# Changes to a minibinder against a rhodanese domain-containing protein

The target was a rhodanese domain-containing protein from Ophiocordyceps australis.

Target sequence: MSAVAHSKPGTPAWKSMPEPQASCHRLEAADVVQLLESHASLGPHSSHRSFLIVDVRGVEWGGGAVATSINLPAHTLYQTRGAVYQLCKQAGVSTIIFYCDGSSGQSQTCAGWMQDYMDALGDGSITAAVLKGGIRSWQRTYGRRMMDCYDGKFWAERSS

Starting binder sequence: MSERELIDIWLEEADRNIDRYDKVFPGAPISDPFVRFYIEIKIAWLKFLLERVDSGEFPEDKEEIKKEIEELLERYEKKLR

All structures and effects on binding were computed rather than measured, and may be mistaken.

## Contacts along both helices

The first mutant was F34→L, in binder helix 2, where phenylalanine lay against target R49, A91 and V93. The variant was thought to be far better able to bind, and became the parent sequence. The binder shifted, leucine met target R49, T68 and I70, and binder E13 gained a hydrogen bond to target H75. The smaller, branched side chain probably allowed better seating.

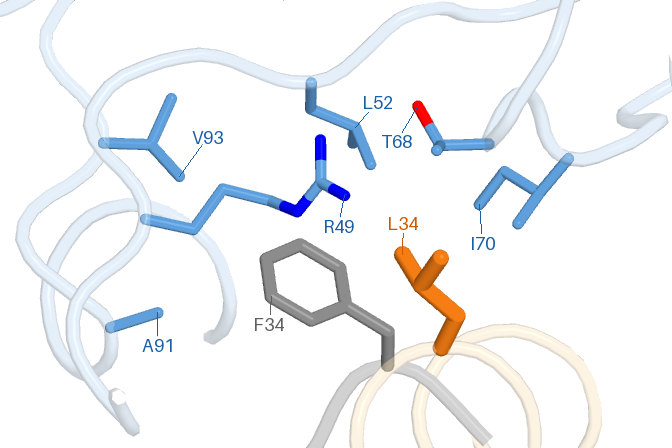
F34→L near target R49, T68, I70 and A91, with the old side chain gray, the new one orange and target residues blue. Dashes in these pictures mark polar contacts in a single prediction; some don't hold up in repeat predictions, and the text doesn't count them.

W45→F changed a helix 2 tryptophan that covered target H75, T76, Q79 and T80. It yielded a much looser binder in the prediction. The pose moved and phenylalanine reached only T76 and T80, suggesting that this patch needed the broader ring.

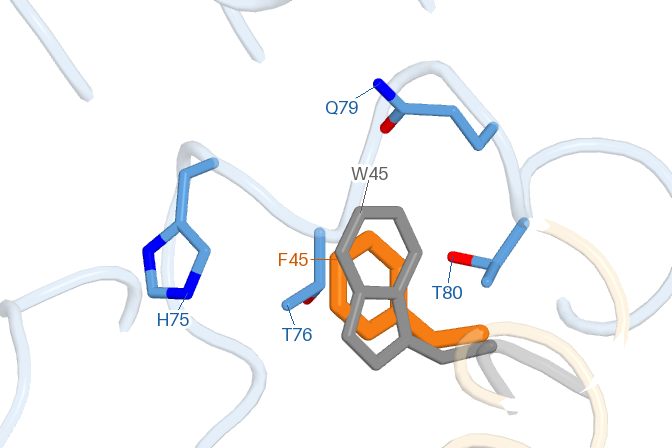
W45→F with target H75, T76, Q79 and T80.

R20→H, in helix 1, replaced an arginine that touched target W61, formed a salt bridge with E60 and hydrogen-bonded to the V59 and E60 backbone. Predicted affinity decreased sharply. The binder shifted and histidine kept only W61, probably being too short and too weakly charged to hold the polar contacts.

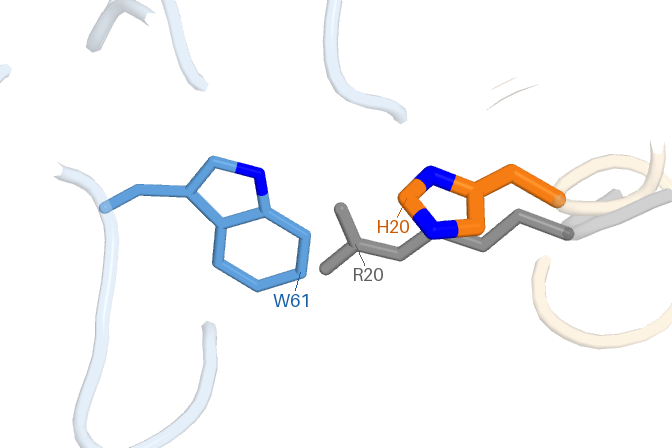
R20→H beside target W61, with the old binder laid onto the new pose.

## The patch around target R49 and I70

L34→M changed the leucine resting on target R49, T68 and I70. Afterward, computed affinity was much lower. Methionine merely grazed target R49, L52 and A91, and the shifted binder lost its hydrogen bond from E13. A flexible, unbranched chain apparently seated less well.

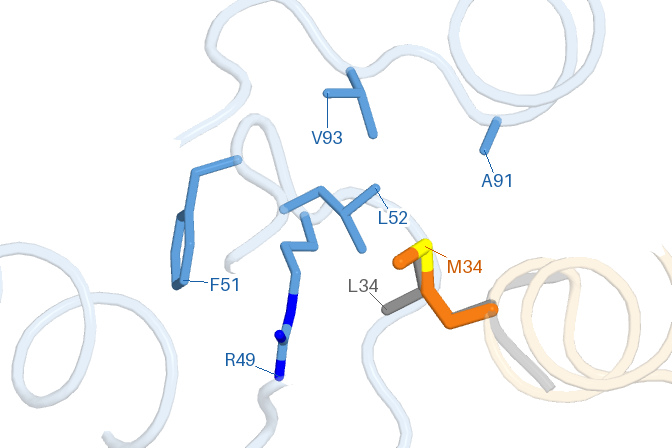
L34→M near target R49, L52 and A91, with the old binder laid onto the new pose.

E13→D + L34→F shortened the helix 1 glutamate that touched target V59 and bonded to H75, and restored phenylalanine in place of that same leucine. The mutant was thought to be far less able to bind. Aspartate touched target V59 and P73 without the bond, while phenylalanine turned toward L52, A91 and V93. Undoing the first change could plausibly account for the loss.

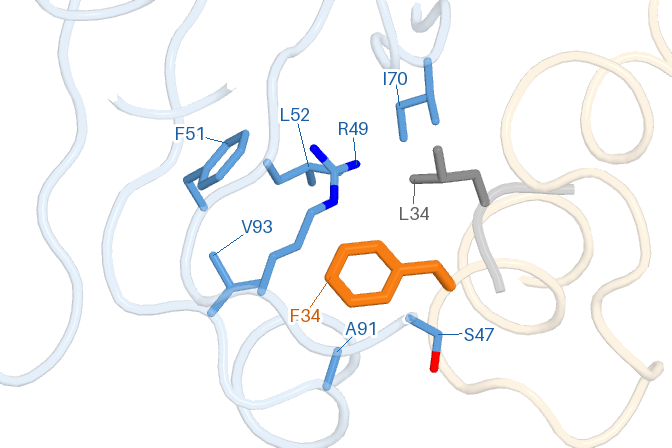
L34→F among target R49, L52, A91 and V93.

L34→W put a still larger ring at the leucine's site by target R49, T68 and I70. It yielded a much looser modelled binder. Tryptophan bonded to the target S47 backbone and touched R49, L52, A91 and V93, but binder E13 and V24 lost their holds on target H75 and W61. Bulk here seemed to cost contacts elsewhere.

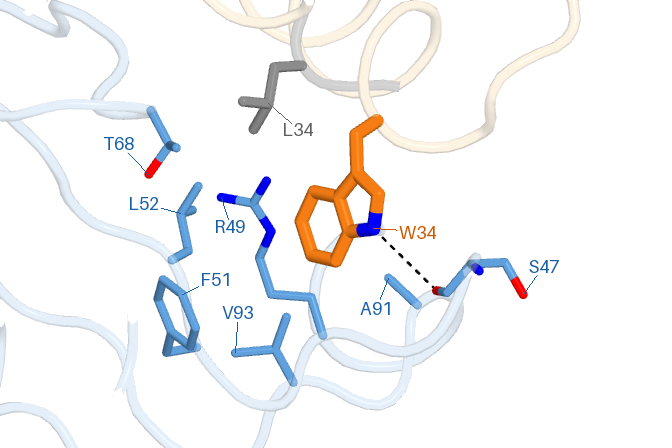
L34→W among target S47, R49, L52, A91 and V93.

F37→G removed a helix 2 ring lying against target L52, I70, L87 and C88. Predicted affinity increased, and this mutant became the parent sequence. Glycine only brushed L87, but the binder moved: its L34 left target T68 and gained S47, L87 and A91, while its E13 lost the H75 bond. Removing the ring may have let the helix settle, although the contacts alone did not explain the gain.

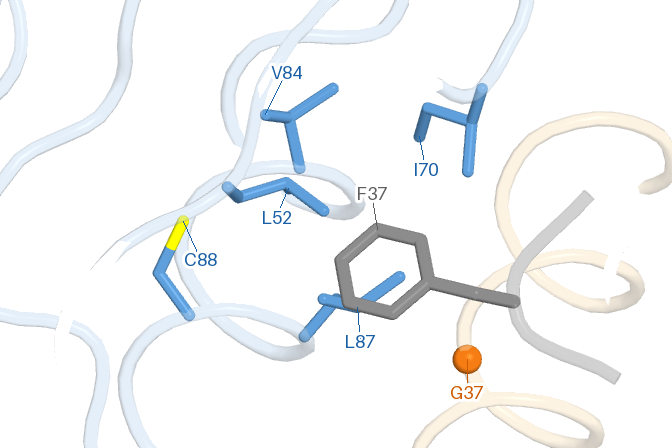
F37→G with target L52, I70, L87 and C88.

## The target's W14 and the helices near L72

A44→V + R52→E changed two helix 2 residues, an alanine grazing target T80 and A83 and an arginine against target W14. Afterward, expected affinity was about the same, and the parent sequence stayed. Valine made fuller contact with T80 and A83, while glutamate kept W14 and bonded to the target A13 backbone. The added contacts brought no evident benefit.

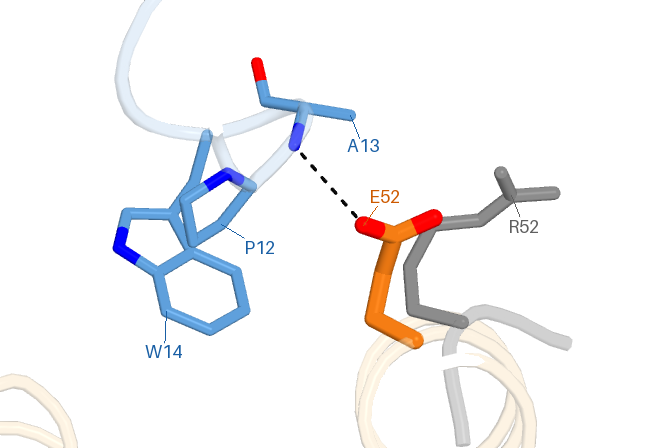
R52→E beside target P12, A13 and W14.

L6→I + F58→Y changed a helix 1 leucine and a loop phenylalanine, both touching target W14. The variant was thought to bind about as well as the parent sequence and was not kept. Neither new residue held a steady contact, so these contacts were probably dispensable.

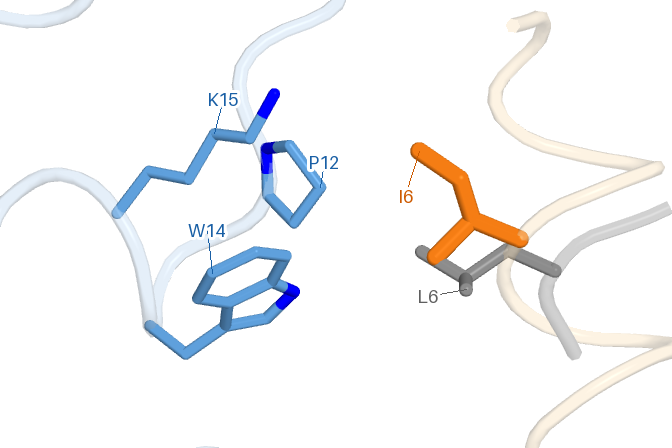
L6→I near target P12, W14 and K15.

D32→T + I41→T replaced a loop aspartate touching target S47 and a helix 2 isoleucine set among target L72, T80, A83, V84 and L87. The pair yielded a looser predicted binder. Binder T32 made no steady contact, and T41 lost V84 and L87. A hydroxyl may have suited this mostly nonpolar pocket poorly, though neither change was tested alone.

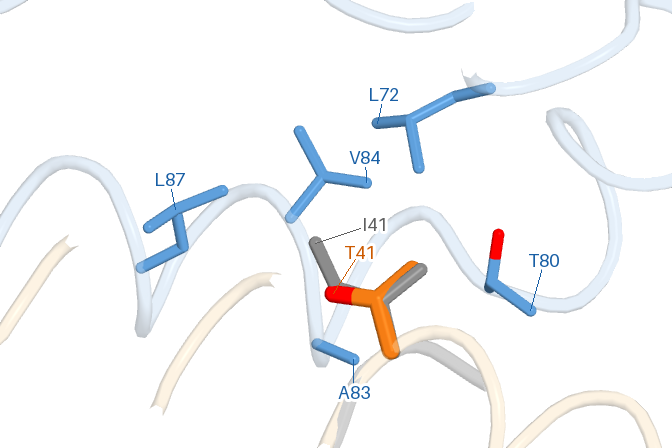
I41→T with target L72, T80, A83, V84 and L87.

I9→R changed a helix 1 residue with no steady target contact. Modelled affinity roughly matched that of the parent sequence, which was retained. Arginine found no partner either, which likely explained the tolerance.

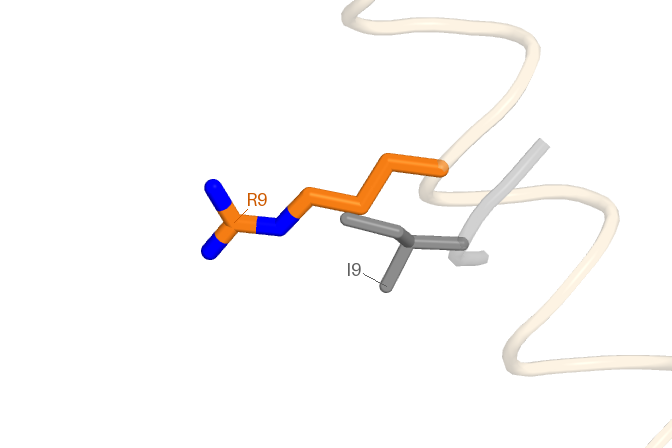
I9→R, with no target residue close enough to draw.

W10→R + I41→L replaced the helix 1 tryptophan that touched target W14 and hydrogen-bonded to H75, along with the isoleucine in the L72 pocket. Afterward, predicted affinity was far lower. Arginine touched only target T76, and leucine kept L72, A83 and V84. In the shifted pose, binder W45 also lost target H75 and Q79. Losing the ring was a plausible cause, but the leucine could have contributed.

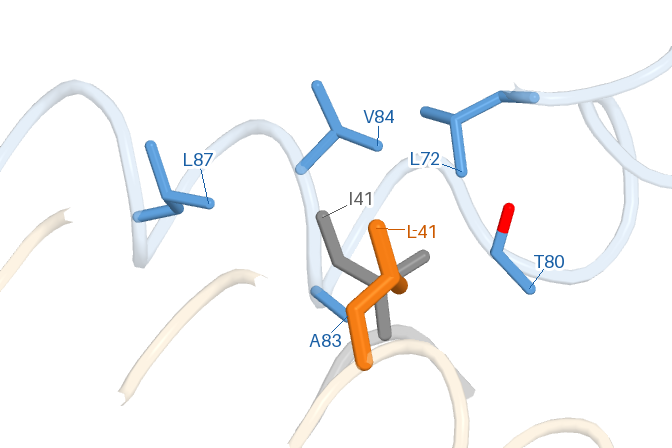
I41→L with target L72, T80, A83, V84 and L87.

S55→R changed a helix 2 serine that had no lasting contact with the target. The variant was thought to be about equally able to bind and was set aside. Arginine also stayed clear, suggesting that this position lay outside the interface.

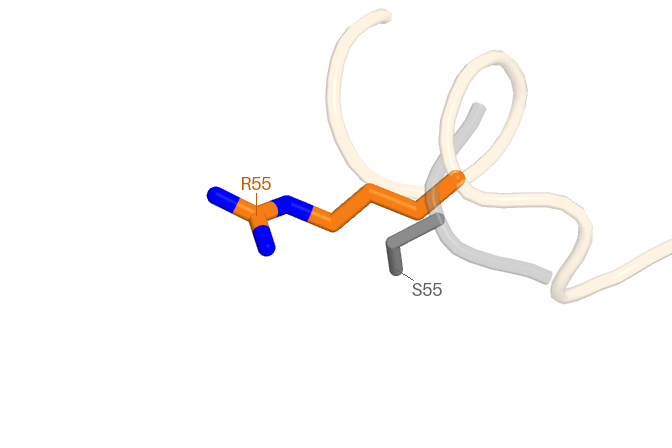
S55→R, with no target residue near enough to show.

## The L72 pocket and the E60 loop

I41→W enlarged the residue among target L72, T80, A83, V84 and L87. It yielded a far looser binder by computation. Tryptophan touched L72 and P73 and hydrogen-bonded to T80, but left A83, V84 and L87, and binder K42 lost its bond to the target N71 backbone. The ring was probably too large for the pocket.

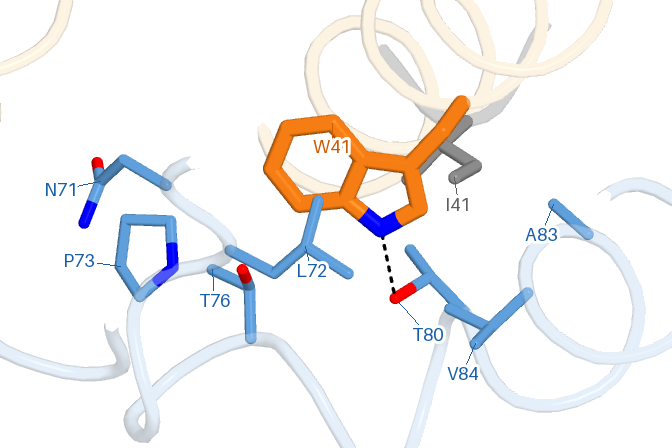
I41→W near target L72, P73, T80, A83 and V84.

E13→A removed a binder glutamate that now sat near the like charge of target E60. Expected affinity was essentially unchanged, as was the parent sequence. Alanine made no steady contact, and any repulsion it relieved was apparently minor.

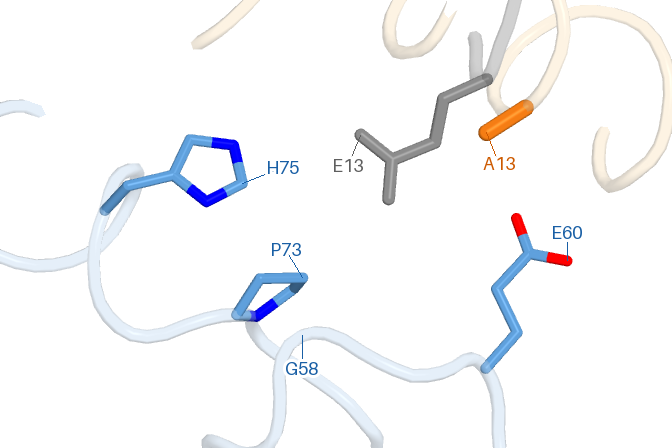
E13→A near target E60, P73 and H75.

I41→N placed an amide where isoleucine met target L72, T80, A83, V84 and L87. Afterward, modelled affinity was much lower. Asparagine kept L72 and bonded to T80 but lost the rest, and binder Y38 left target I70. As with tryptophan, a hydrogen bond did not seem to repay the lost nonpolar contact.

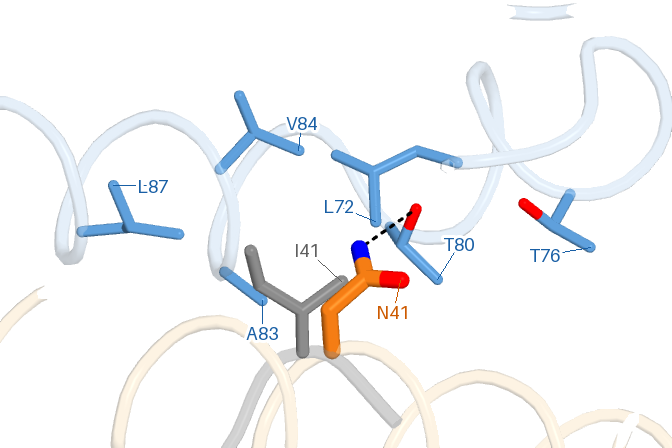
I41→N with target L72, T80, A83, V84 and L87.

E13→D, this time alone, shortened the glutamate near target E60. The variant was thought to be just about as able to bind and was not carried forward. Aspartate touched target V59 and remained close to E60. This tolerance pointed toward L34→F as the cause of the earlier pair's loss, although the parent sequence had since changed.

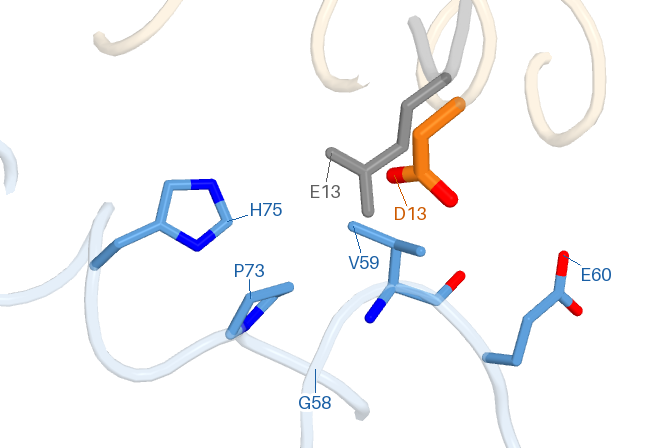
E13→D near target V59, E60 and H75.

R20→H + I41→V changed the arginine, which by now touched only target W61, and trimmed the isoleucine in the L72 pocket. The pair yielded a tighter predicted binder and became the parent sequence. Histidine lay against target I70, and valine kept L72, A83 and V84. Binder E13 and N17 gained hydrogen bonds to target H75 and N71. Neither change could be credited alone, but histidine may have been acceptable now because arginine had already lost its E60 salt bridge.

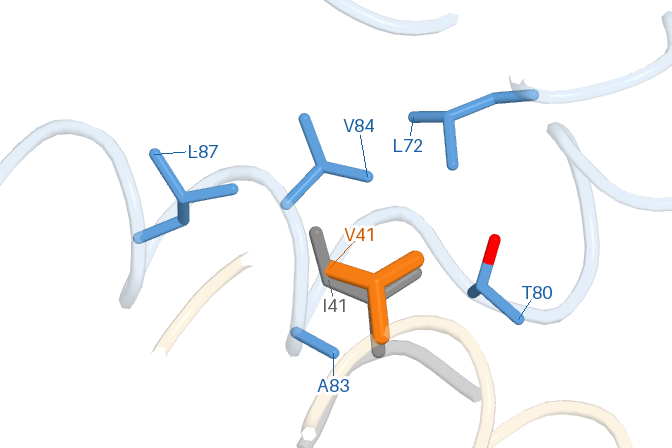
I41→V with target L72, T80, A83, V84 and L87.

## What the target wants

The best design carried R20→H + F34→L + F37→G + I41→V and was predicted to bind far better than the starting binder.

Final sequence: MSERELIDIWLEEADRNIDHYDKVFPGAPISDPLVRGYIEVKIAWLKFLLERVDSGEFPEDKEEIKKEIEELLERYEKKLR

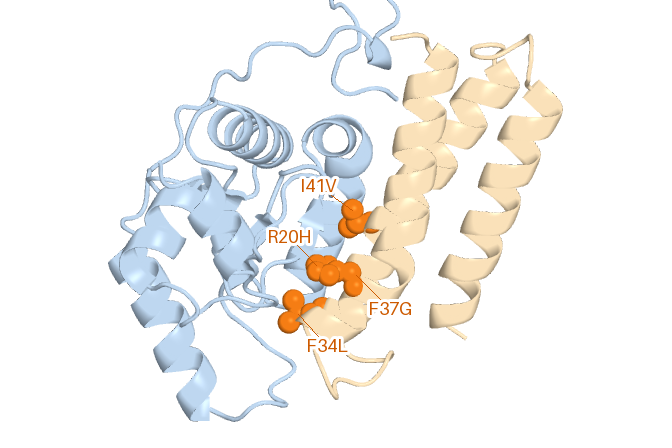
The final complex, with the target pale blue, the binder pale orange and side chains that differ from the start as orange spheres.

The predictions favored compact side chains along the first part of binder helix 2: leucine at 34 near target R49 and A91, glycine over phenylalanine at 37, and valine or isoleucine at 41 against target L72, A83 and V84. They favored tryptophan at 45 across target H75 to T80, and probably at 10 against target W14 and H75.

Polar contacts completed the modelled interface, with binder N17, Y38 and K42 bonding to target N71, and binder E3 and R16 pairing with target K15 and E60. Binder position 20 depended on context, with arginine favored while it reached E60 and histidine accepted later alongside V41. Binder positions 9, 13 and 55 tolerated the single changes tried.

The predictions argued against aromatic residues or methionine at binder position 34, bulky or polar residues at 41, and a smaller ring at 45.